The target is a bacterial phytanoyl-CoA dioxygenase family protein.

Target sequence: MLTYDQVQLFDRDGYVLVPDVFTPQEIEILVANVGGARTKKHEGNMPDAAGRSSKLSLWADIGDDVFGAVSASPRVVNNARILLREEVYHWHSKVMLKEPRVGGAWEWHQDYGYWYGDGCLYPRMISCMIALDAATRENGCLKVIPGSHLLGRFDHGRVGQQAGADQERVAAVAERLGVVYCEAPAGSALFFHGNTFHASEANLSDRPRRAYICCYNAFSNVPYGGHGHGRPEPIAVAPDDAILRFTTASEPTTAAR

Starting minibinder sequence: MKSAREEKEEKAKEFKEKLKELIRKLENGEMSLEEVREEANRLVDEALADVPEVSLISLFMRLQEVKIEAIEEAEEKLKQ

In silico complex, binder last:
């Protein structure tokens, strides 16, 4: 659970980075499943402005796989409730992959900049980004503008095959408020508000940068017109050890056992 | 007057029509599942390339839903 000081940091800055939320064993299990059936089924690509591949696998349900165990984890859901001071529901989750040397950037944006168009009236959303690999500037860690969650919503438009905020205005915000690179070891969780400006640079390293991102919406923020990506239902919080119930690989099945 | 939600659904319908040809090729053995997934992803990219008035991420998610549903339905038919 987040400490009082961590909650205060989030309120001030619009993000908080928490080390050691998931153990090396739990991360090993998640990584082993990144190339599995769920991620392959949902795989897509949103190239950056330079045409670099930026792979993601995205879904709106909490499934019965290891990724569902994370999205329903008390370490994520209970902290999302604390940070928003409200009951939340699952909006969507995604595996993000920046391949070595070629993985593309993600443009500056506010998540609310996307969901405003779908009928969300407030930026009352939380994302939890879990580092599956150690995240560094070189392999394209997230960068944020502290305090930017307190700004208004910027207009978002096309930047290549992605949507991003007005680049001139974002540059002005970054100049005044600064930019922080959220470097973190694997197993860290980065919580950020739906209105916090964030981006990431291309992966220039020889290592992948994989992340699992769970996104939640406040119950008071269900889109007008009745729908959104997730279903506004209470989350059945998983047991704290649910990830450990999965394996790093499928065991071969043979008739000779 | 069209809302952003109505435009998103119209584009999803256009994408679904283009997807029918790929699904037909999957069903008749002309393309493998891997080839269909790759081409369907290219069609998603095309649909997103010229979309100034709708949320790009929201449309991406909608098109992914349409793609997955169509492919799963075709796969189920092939099992029968």
């Amino acid at each position: 659970m987040l400490t009082y000081d961590q909650v205060q940091l989030f309120d001030r800055d619009g993000y908080v980075l928490v080390p050691d939320v998931f153990t090396p064993q739990e991360i090993e299990i998640l990584v082993a499943n990144v190339g599995g059936a769920r991620t392959k089924k949902h795989e897509g690509n949103m190239p950056d402005a330079a045409g670099r591949s930026s792979k993601l696998s995205l879904w709106a349900d909490i499934g019965d796989d290891v990724f569902g165990a994370v999205s329903a984890s008390p370490r994520v859901v209970n902290n999302a409730r604390i940070l928003l001071r409200e009951e939340v529901y699952h909006w969507h989750s995604k595996v993000m992959l920046k391949e070595p040397r070629v993985g593309g950037a993600w443009e500056w944006h506010q998540d609310y900049g996307y969901w405003y168009g779908d009928g969300c009236l407030y930026p009352r959303m939380i994302s939890c980004m879990i580092a599956l690999d150690a995240a560094t500037r070189e392999n394209g860690c997230l960068k944020v503008i502290p305090g930017s969650h307190l700004l208004g919503r910027f207009d978002h438009g096309r930047v290549g095959q992605q949507a991003g905020a007005d680049q001139e205005r974002v540059a002005a915000v970054a100049e005044r408020l600064g930019v922080v690179y959220c470097e973190a070891p694997a197993g860290s969780a980065l919580f950020f508000h739906g209105n916090t400006f964030h981006a990431s640079e291309a992966n220039l390293s020889d290592r992948p940068r994989r992340a699992y991102i769970c996104c939640y919406n406040a119950f008071s923020n269900v889109p007008y017109g009745g729908h959104g990506h997730g279903r506004p239902e209470p989350i059945a919080v998983a047991p704290d050890d649910a990830i450990l119930r999965f394996t790093t690989a499928s065991e071969p099945t043979t008739a000779a056992r | 007057m069209k809302s952003a939600r109505e435009e998103k659904e119209e584009k999803a319908k256009e994408f679904k029509e283009k997807l029918k040809e790929l699904i037909r090729k999957l069903e008749n053995g002309e393309m493998s599942l891997e080839e269909v997934r790759e081409e369907a992803n290219r069609l998603v990219d095309e649909a997103l390339a010229d979309v100034p008035e709708v949320s790009l991420i929201s449309l991406f998610m909608r098109l992914q839903e349409v793609k997955i549903e169509a492919i799963e339905e075709a796969e189920e038919k092939l099992k029968q």

Every structure and every effect on binding described here comes from computation, not from experiment.

## Mutant 1: A49P+I57Y+K67E

A49P+I57Y+K67E is evaluated for its effect on binding, and the prediction is strongly unfavorable. In the starting binder, A49 in helix 2 grazes target R158. In helix 3, I57 rests against target M46, Y114 and W115, and K67 hydrogen-bonds to the backbone of target E43. The mutant yields no reliable model of the complex. Proline could distort the helix, tyrosine could crowd its site, and glutamate cannot donate lysine's hydrogen bond, but these possibilities cannot be separated. The starting sequence remains the working design.

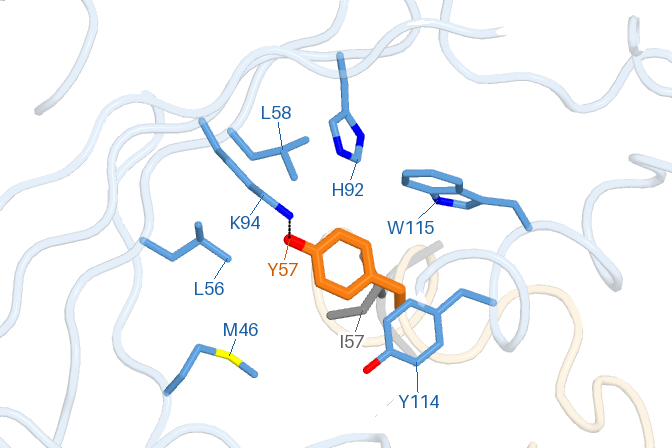
I57Y near target M46, Y114 and W115, with the old side chain in gray, the new one in orange and target residues in blue. The close-ups each come from a single predicted structure, whose polar contacts are dashed; only those that persist from model to model count as bonds in the text.

## Mutant 2: D45P+I57M+M61F

Carrying D45P+I57M+M61F, the binder is predicted to attach more firmly. In helix 2, D45 only brushes target N45, whereas P45 lies against target Q161. M57 keeps the partners of I57. Binder position 61 in helix 3 retains target L58 and H229 and trades H92 for W59 and A60, a largely nonpolar surface that plausibly suits an aromatic ring. Binder N41 also gains a hydrogen bond to the backbone of target E43. No single swap can be credited, and all three enter the working design.

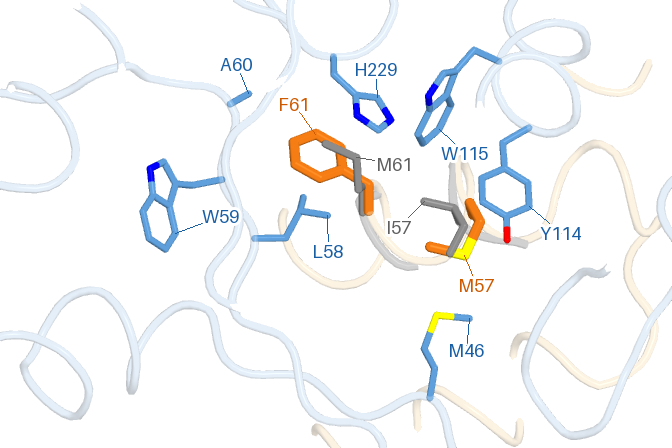
M61F and I57M with target M46, L58, W59, A60, Y114, W115 and H229.

## Mutant 3: N41H

The N41H variant is predicted to bind the target worse. The hydrogen bond from binder N41, in helix 2, to the backbone of target E43 gives way to a marginal contact. The bulkier histidine ring probably cannot place a donor where the asparagine amide does. N41 stays.

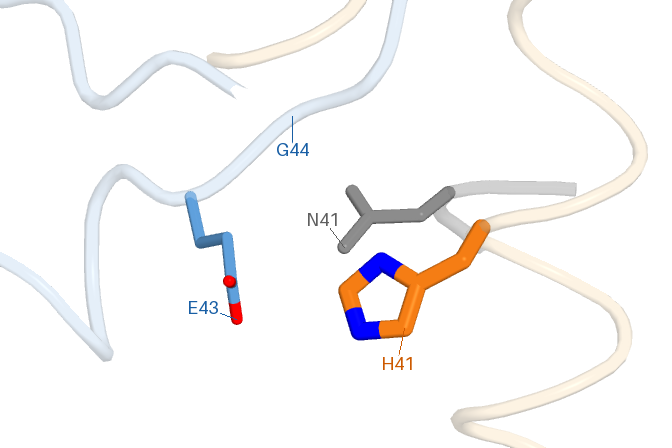
N41H beside target E43 and G44.

## Mutant 4: L56D

Compared with the working design, L56D ranks about equally for predicted binding. Binder L56 in helix 3 contacts target M46, Q162 and A163. Aspartate keeps the last two, forms a salt bridge with target R158 and hydrogen-bonds to the A163 backbone. It gives up target M46, as does binder M57, which picks up target L56. The polar gains may simply offset the lost nonpolar packing. The swap is not kept.

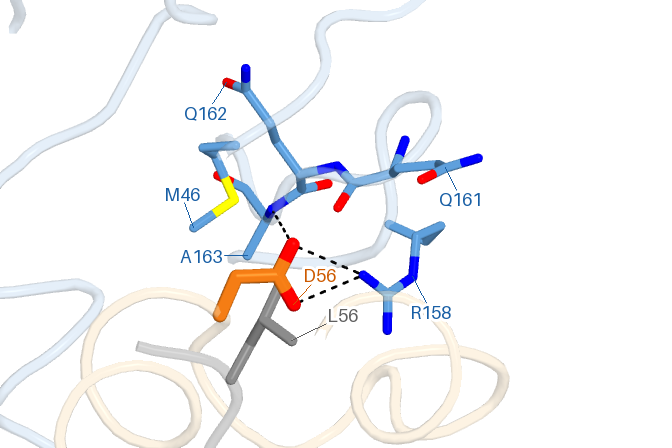
L56D among target M46, R158, Q162 and A163.

## Mutant 5: L48D+E53Y+F61M

For L48D+E53Y+F61M, the computed effect on binding is strongly unfavorable. In the working design, the backbone of L48 in helix 2 hydrogen-bonds to target R158, E53 in helix 3 lies along target H156, G157 and R158, and F61 covers the patch around target L58. The mutant cannot be placed on the target with confidence. Methionine at 61 is compatible with the starting complex, so suspicion falls more on the other swaps or on the combination. None is retained.

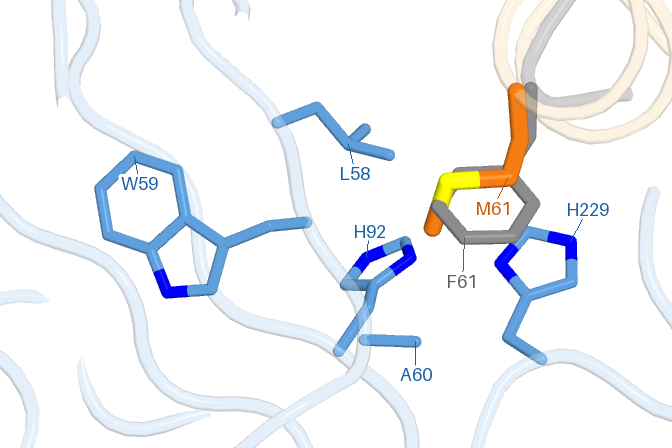
F61M with target L58, W59, A60, H92 and H229.

## Mutant 6: L48S

With L48S, the binder is expected to hold the target less firmly. Binder position 48 loses its backbone hydrogen bond to target R158 and makes no lasting contact. Binder A49 gains target Q161, but binder L56 and F60 lose target M46 and G44, respectively. Because the lost bond involves the main chain, the effect is probably indirect: small, helix-disfavoring serine may let this segment shift. The working design is unchanged.

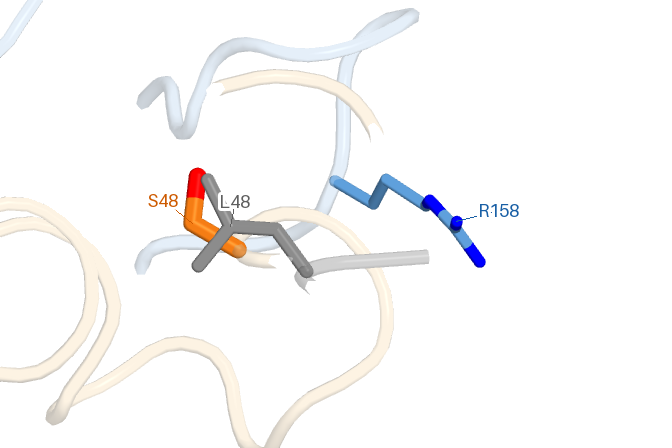
L48S near target R158.

## Mutant 7: K8Y+R37E+L56T

The K8Y+R37E+L56T variant binds about as well in the model. Binder K8 in helix 1 loses its salt bridge with target D118, and R37 in helix 2 loses its faint contact with target K40 and K41. Neither replacement engages the target steadily. T56 keeps target Q162 and A163 but not M46, and the bond from binder N41 to target E43 disappears. The contacts do not explain why these losses cost so little. The swaps are set aside.

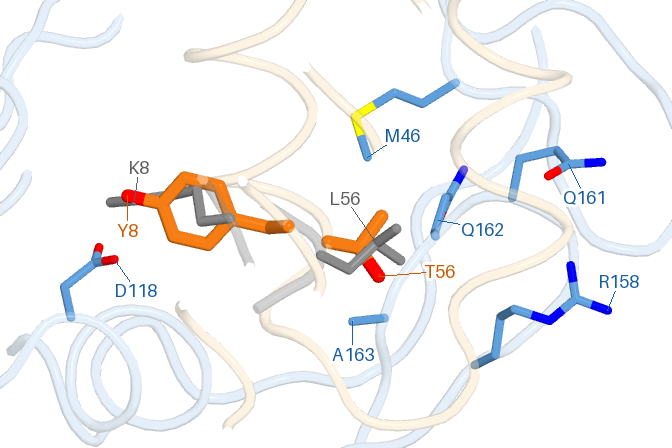
L56T and K8Y with target M46, D118, Q162 and A163.

## Mutant 8: I68V

Against the working design, I68V ranks higher for predicted binding. At this helix 3 position, valine packs against target K41 and H42 just as isoleucine does, while binder Q64 loses its hydrogen bonds to the backbone of target H42 and E43. A smaller side chain may sit more easily against this target helix, although the contacts themselves do not account for the gain. V68 joins the working design.

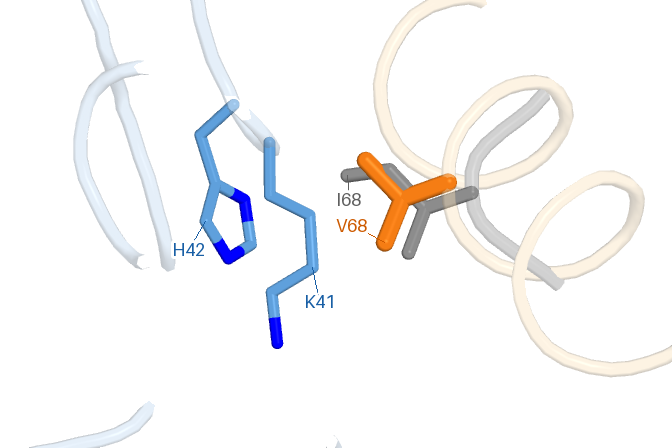
I68V against target K41 and H42.

## Mutant 9: L48R

The predicted effect of L48R on binding is favorable. Binder R48 preserves the backbone hydrogen bond to target R158 and adds bonds to both the backbone and side chain of target Q161. Arginine's reach and hydrogen-bond donors seem well matched to this loop residue, to which leucine's side chain cannot bond. In helix 1, binder R5 also comes to rest on target D118 and Y224 and bonds to the Y224 backbone. R48 is carried forward.

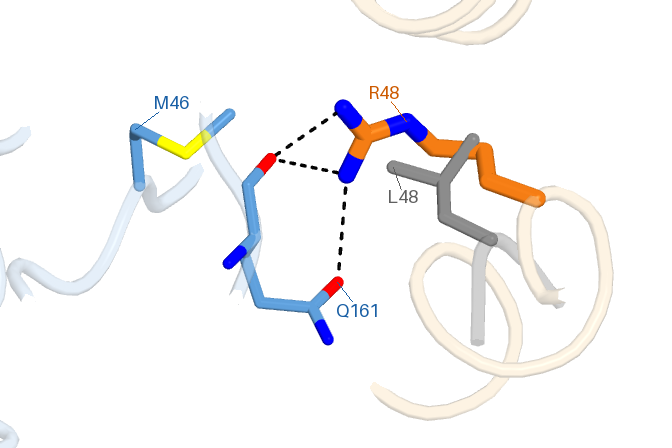
L48R with target M46 and Q161.

## Mutant 10: R48H

Carrying R48H, the binder is predicted to attach far less firmly. Binder H48 retains the backbone bond to target R158, but the bonds to target Q161 vanish, along with the contacts of binder R5 with target D118 and Y224. Histidine is shorter and mostly uncharged, so it probably cannot bridge to Q161 as arginine does. R48 remains.

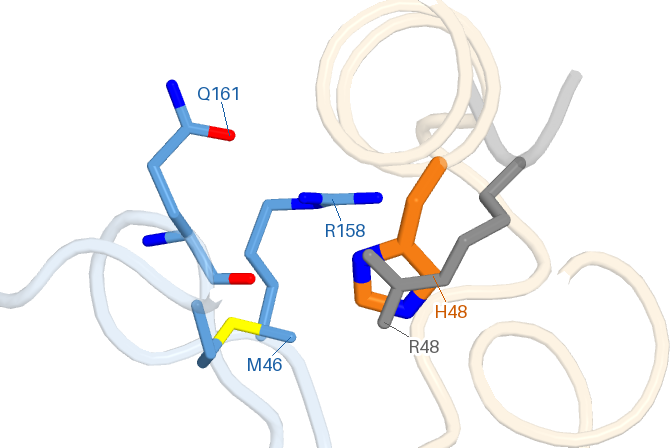
R48H with target M46, R158 and Q161.

## Mutant 11: A49D

The A49D variant is expected to bind about as well. Binder position 49 now hydrogen-bonds to target R158 through its backbone, and it does so with either side chain. Aspartate forms no salt bridge despite the nearby arginine, and binder V51, in the following loop, loses its own backbone bond to that residue. The main chain appears to do the work here, and A49 stays.

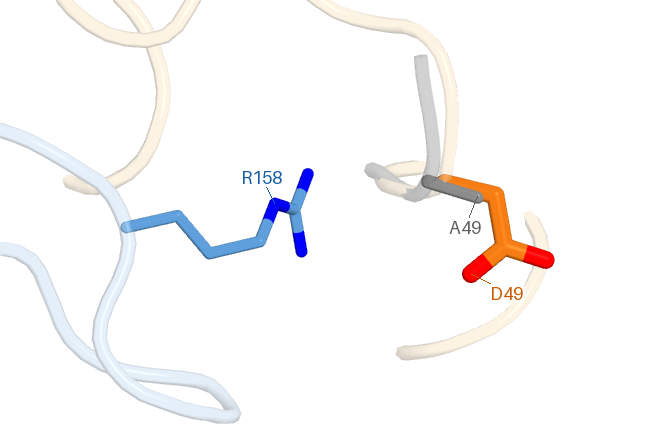
A49D next to target R158.

## Mutant 12: E72K

Relative to the working design, E72K ranks lower for predicted binding. Binder E72 in helix 3 packs against target K41 and forms a salt bridge with it. Lysine loses that pairing and brings a positive charge close to target R38, which likely explains the decline. Binder E53 also loses its bond to the target R158 backbone, and new contacts from binder R37, M57 and E65 do not compensate. E72 is retained.

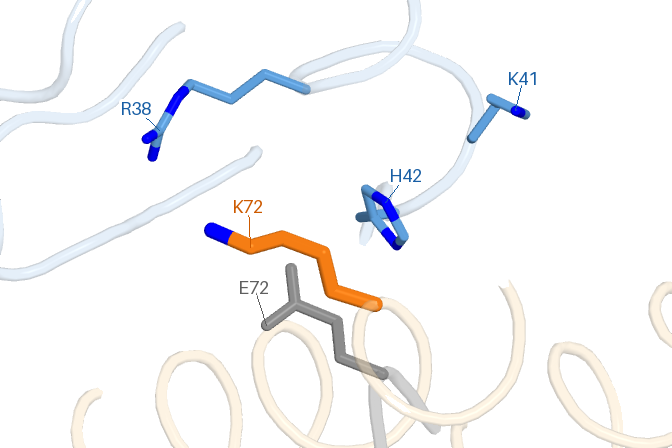
E72K near target R38, K41 and H42.

## Mutant 13: P45Q

For P45Q, the binding prediction is unfavorable. Binder P45, now only grazing target Q161, gives way to a glutamine that hydrogen-bonds to the backbone of target N45. Elsewhere, binder R5 loses its bond to the target Y224 backbone, and binder E75 its salt bridge with target K41. These distant losses suggest a shift in how the binder sits, which the new bond does not repay. P45 stays.

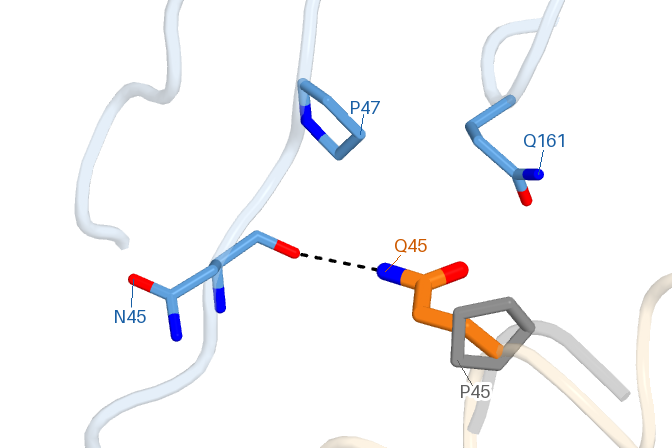
P45Q with target N45, P47 and Q161.

## Mutant 14: L56I+R62I+E69R

With L56I+R62I+E69R, all in helix 3, the binder is modelled as attaching less firmly. I56 contacts target R158 and A163, as L56 now does. Position 62 loses a marginal contact with target H229, and position 69 has no stable partner before or after. The clearer losses lie elsewhere: binder V51 and E53 no longer hydrogen-bond to target R158, and binder R5 leaves target D118. The responsible swap cannot be identified, and none is kept.

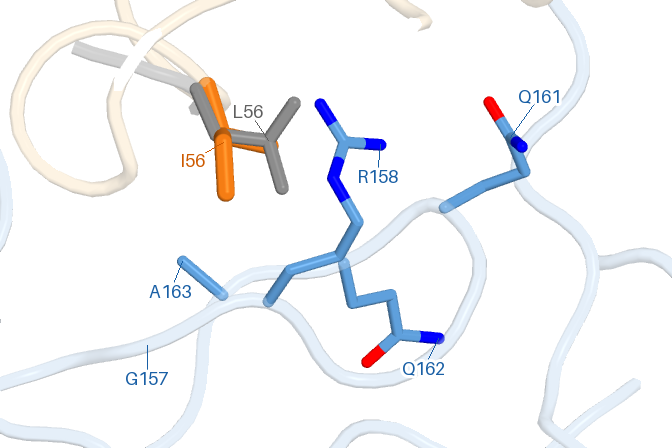
L56I with target G157, R158, Q161, Q162 and A163.

## Mutant 15: P45L+E53P+F60Y

The P45L+E53P+F60Y variant is predicted to bind about as well. Binder L45 packs against target P47 and Q161, more than proline reaches. P53 stays on target G157 and R158 but lacks glutamate's bond to the R158 backbone. In helix 3, Y60 keeps phenylalanine's packing on target M46 and L56 and turns a contact with target N45 into a hydrogen bond to its backbone. Binder R5 loses target D118 and Y224. Gains and losses may cancel, and the working design stands.

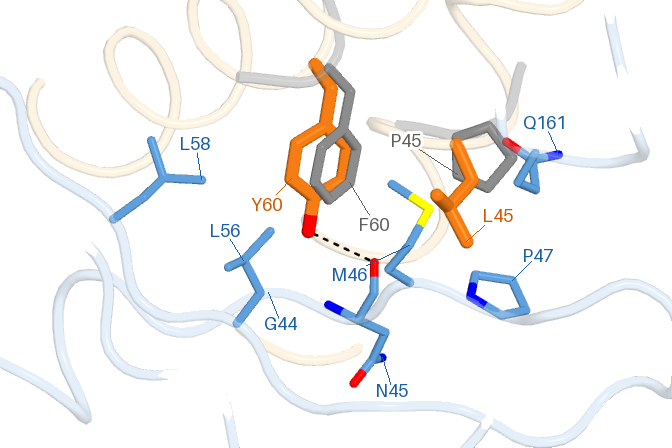
F60Y and P45L with target N45, M46, P47, L56 and Q161.

## Mutant 16: M57P

Set against the working design, M57P ranks lower for predicted binding. Binder M57 now spans target M46, Y114, Q162 and A163. Proline keeps Y114 and A163 and adds W115, but loses the others. Binder A49, V51 and E53 all lose their hydrogen bonds to target R158. Short, rigid proline probably fills the site less well and disturbs the preceding backbone. M57 remains.

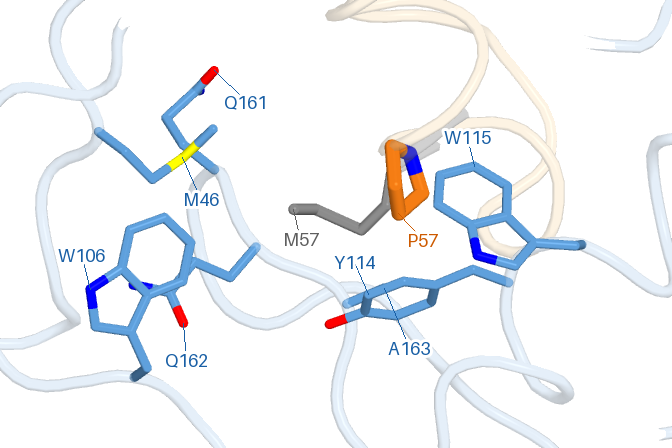
M57P among target M46, Y114, W115, Q162 and A163.

## Mutant 17: V68A

The computed effect of V68A on binding is neutral. Binder A68 keeps target H42 but no longer reaches target K41, while binder M57 gains target W106. The position appears to need little bulk, though shrinking it beyond valine brings no further benefit. V68 is retained.

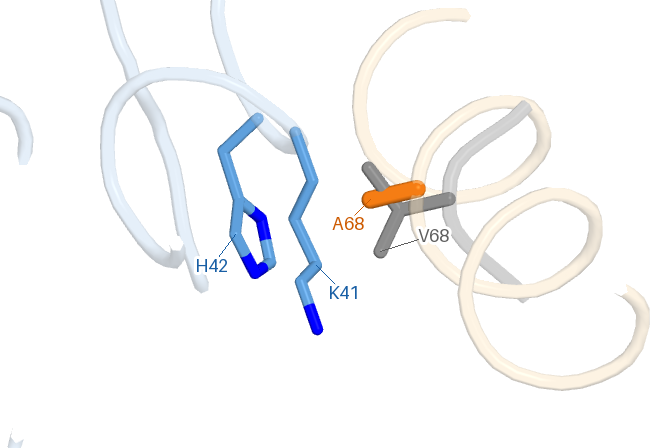
V68A beside target K41 and H42.

## Final design

The best design overall is mutant 9, which carries D45P+L48R+I57M+M61F+I68V. It is predicted to bind far better than the starting sequence, with a confidently modelled interface.

Final sequence: MKSAREEKEEKAKEFKEKLKELIRKLENGEMSLEEVREEANRLVPEARADVPEVSLMSLFFRLQEVKVEAIEEAEEKLKQ

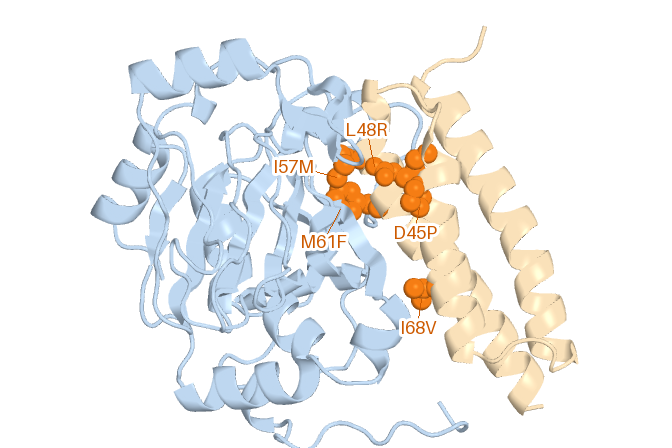
The whole final complex, with the target in pale blue, the binder in pale orange and the side chains that differ from the start as orange spheres.

## What the target wants

The predictions favor a nonpolar core on binder helix 3. M57 lies against target M46 and Y114, F60 against target M46 and L56, and F61 against target L56, L58, H92, Y114 and W115. The individual merits of M57 and F61 are unresolved because they arrive together. Binder position 68, facing target K41 and H42, prefers a small side chain, with valine ahead of isoleucine and alanine about level with valine.

Around this core, the models favor specific polar partners: arginine at binder 48 for target Q161, asparagine at 41 for the target E43 backbone, and glutamate at 72 for target K41. Target R158 is held by the backbone of binder 48, 49 and 51 and by binder E53, so the shape of this segment appears worth preserving. Binder position 56 tolerates polar residues, and the contacts of binder R5 and K8 around target D118 can be lost at little predicted cost in some combinations.

The predictions argue against serine or histidine at binder 48, histidine at 41, glutamine at 45, proline at 57 and a positive charge at 72. The combinations A49P+I57Y+K67E and L48D+E53Y+F61M, and less severely L56I+R62I+E69R, are also disfavored, although no single swap in them can be blamed.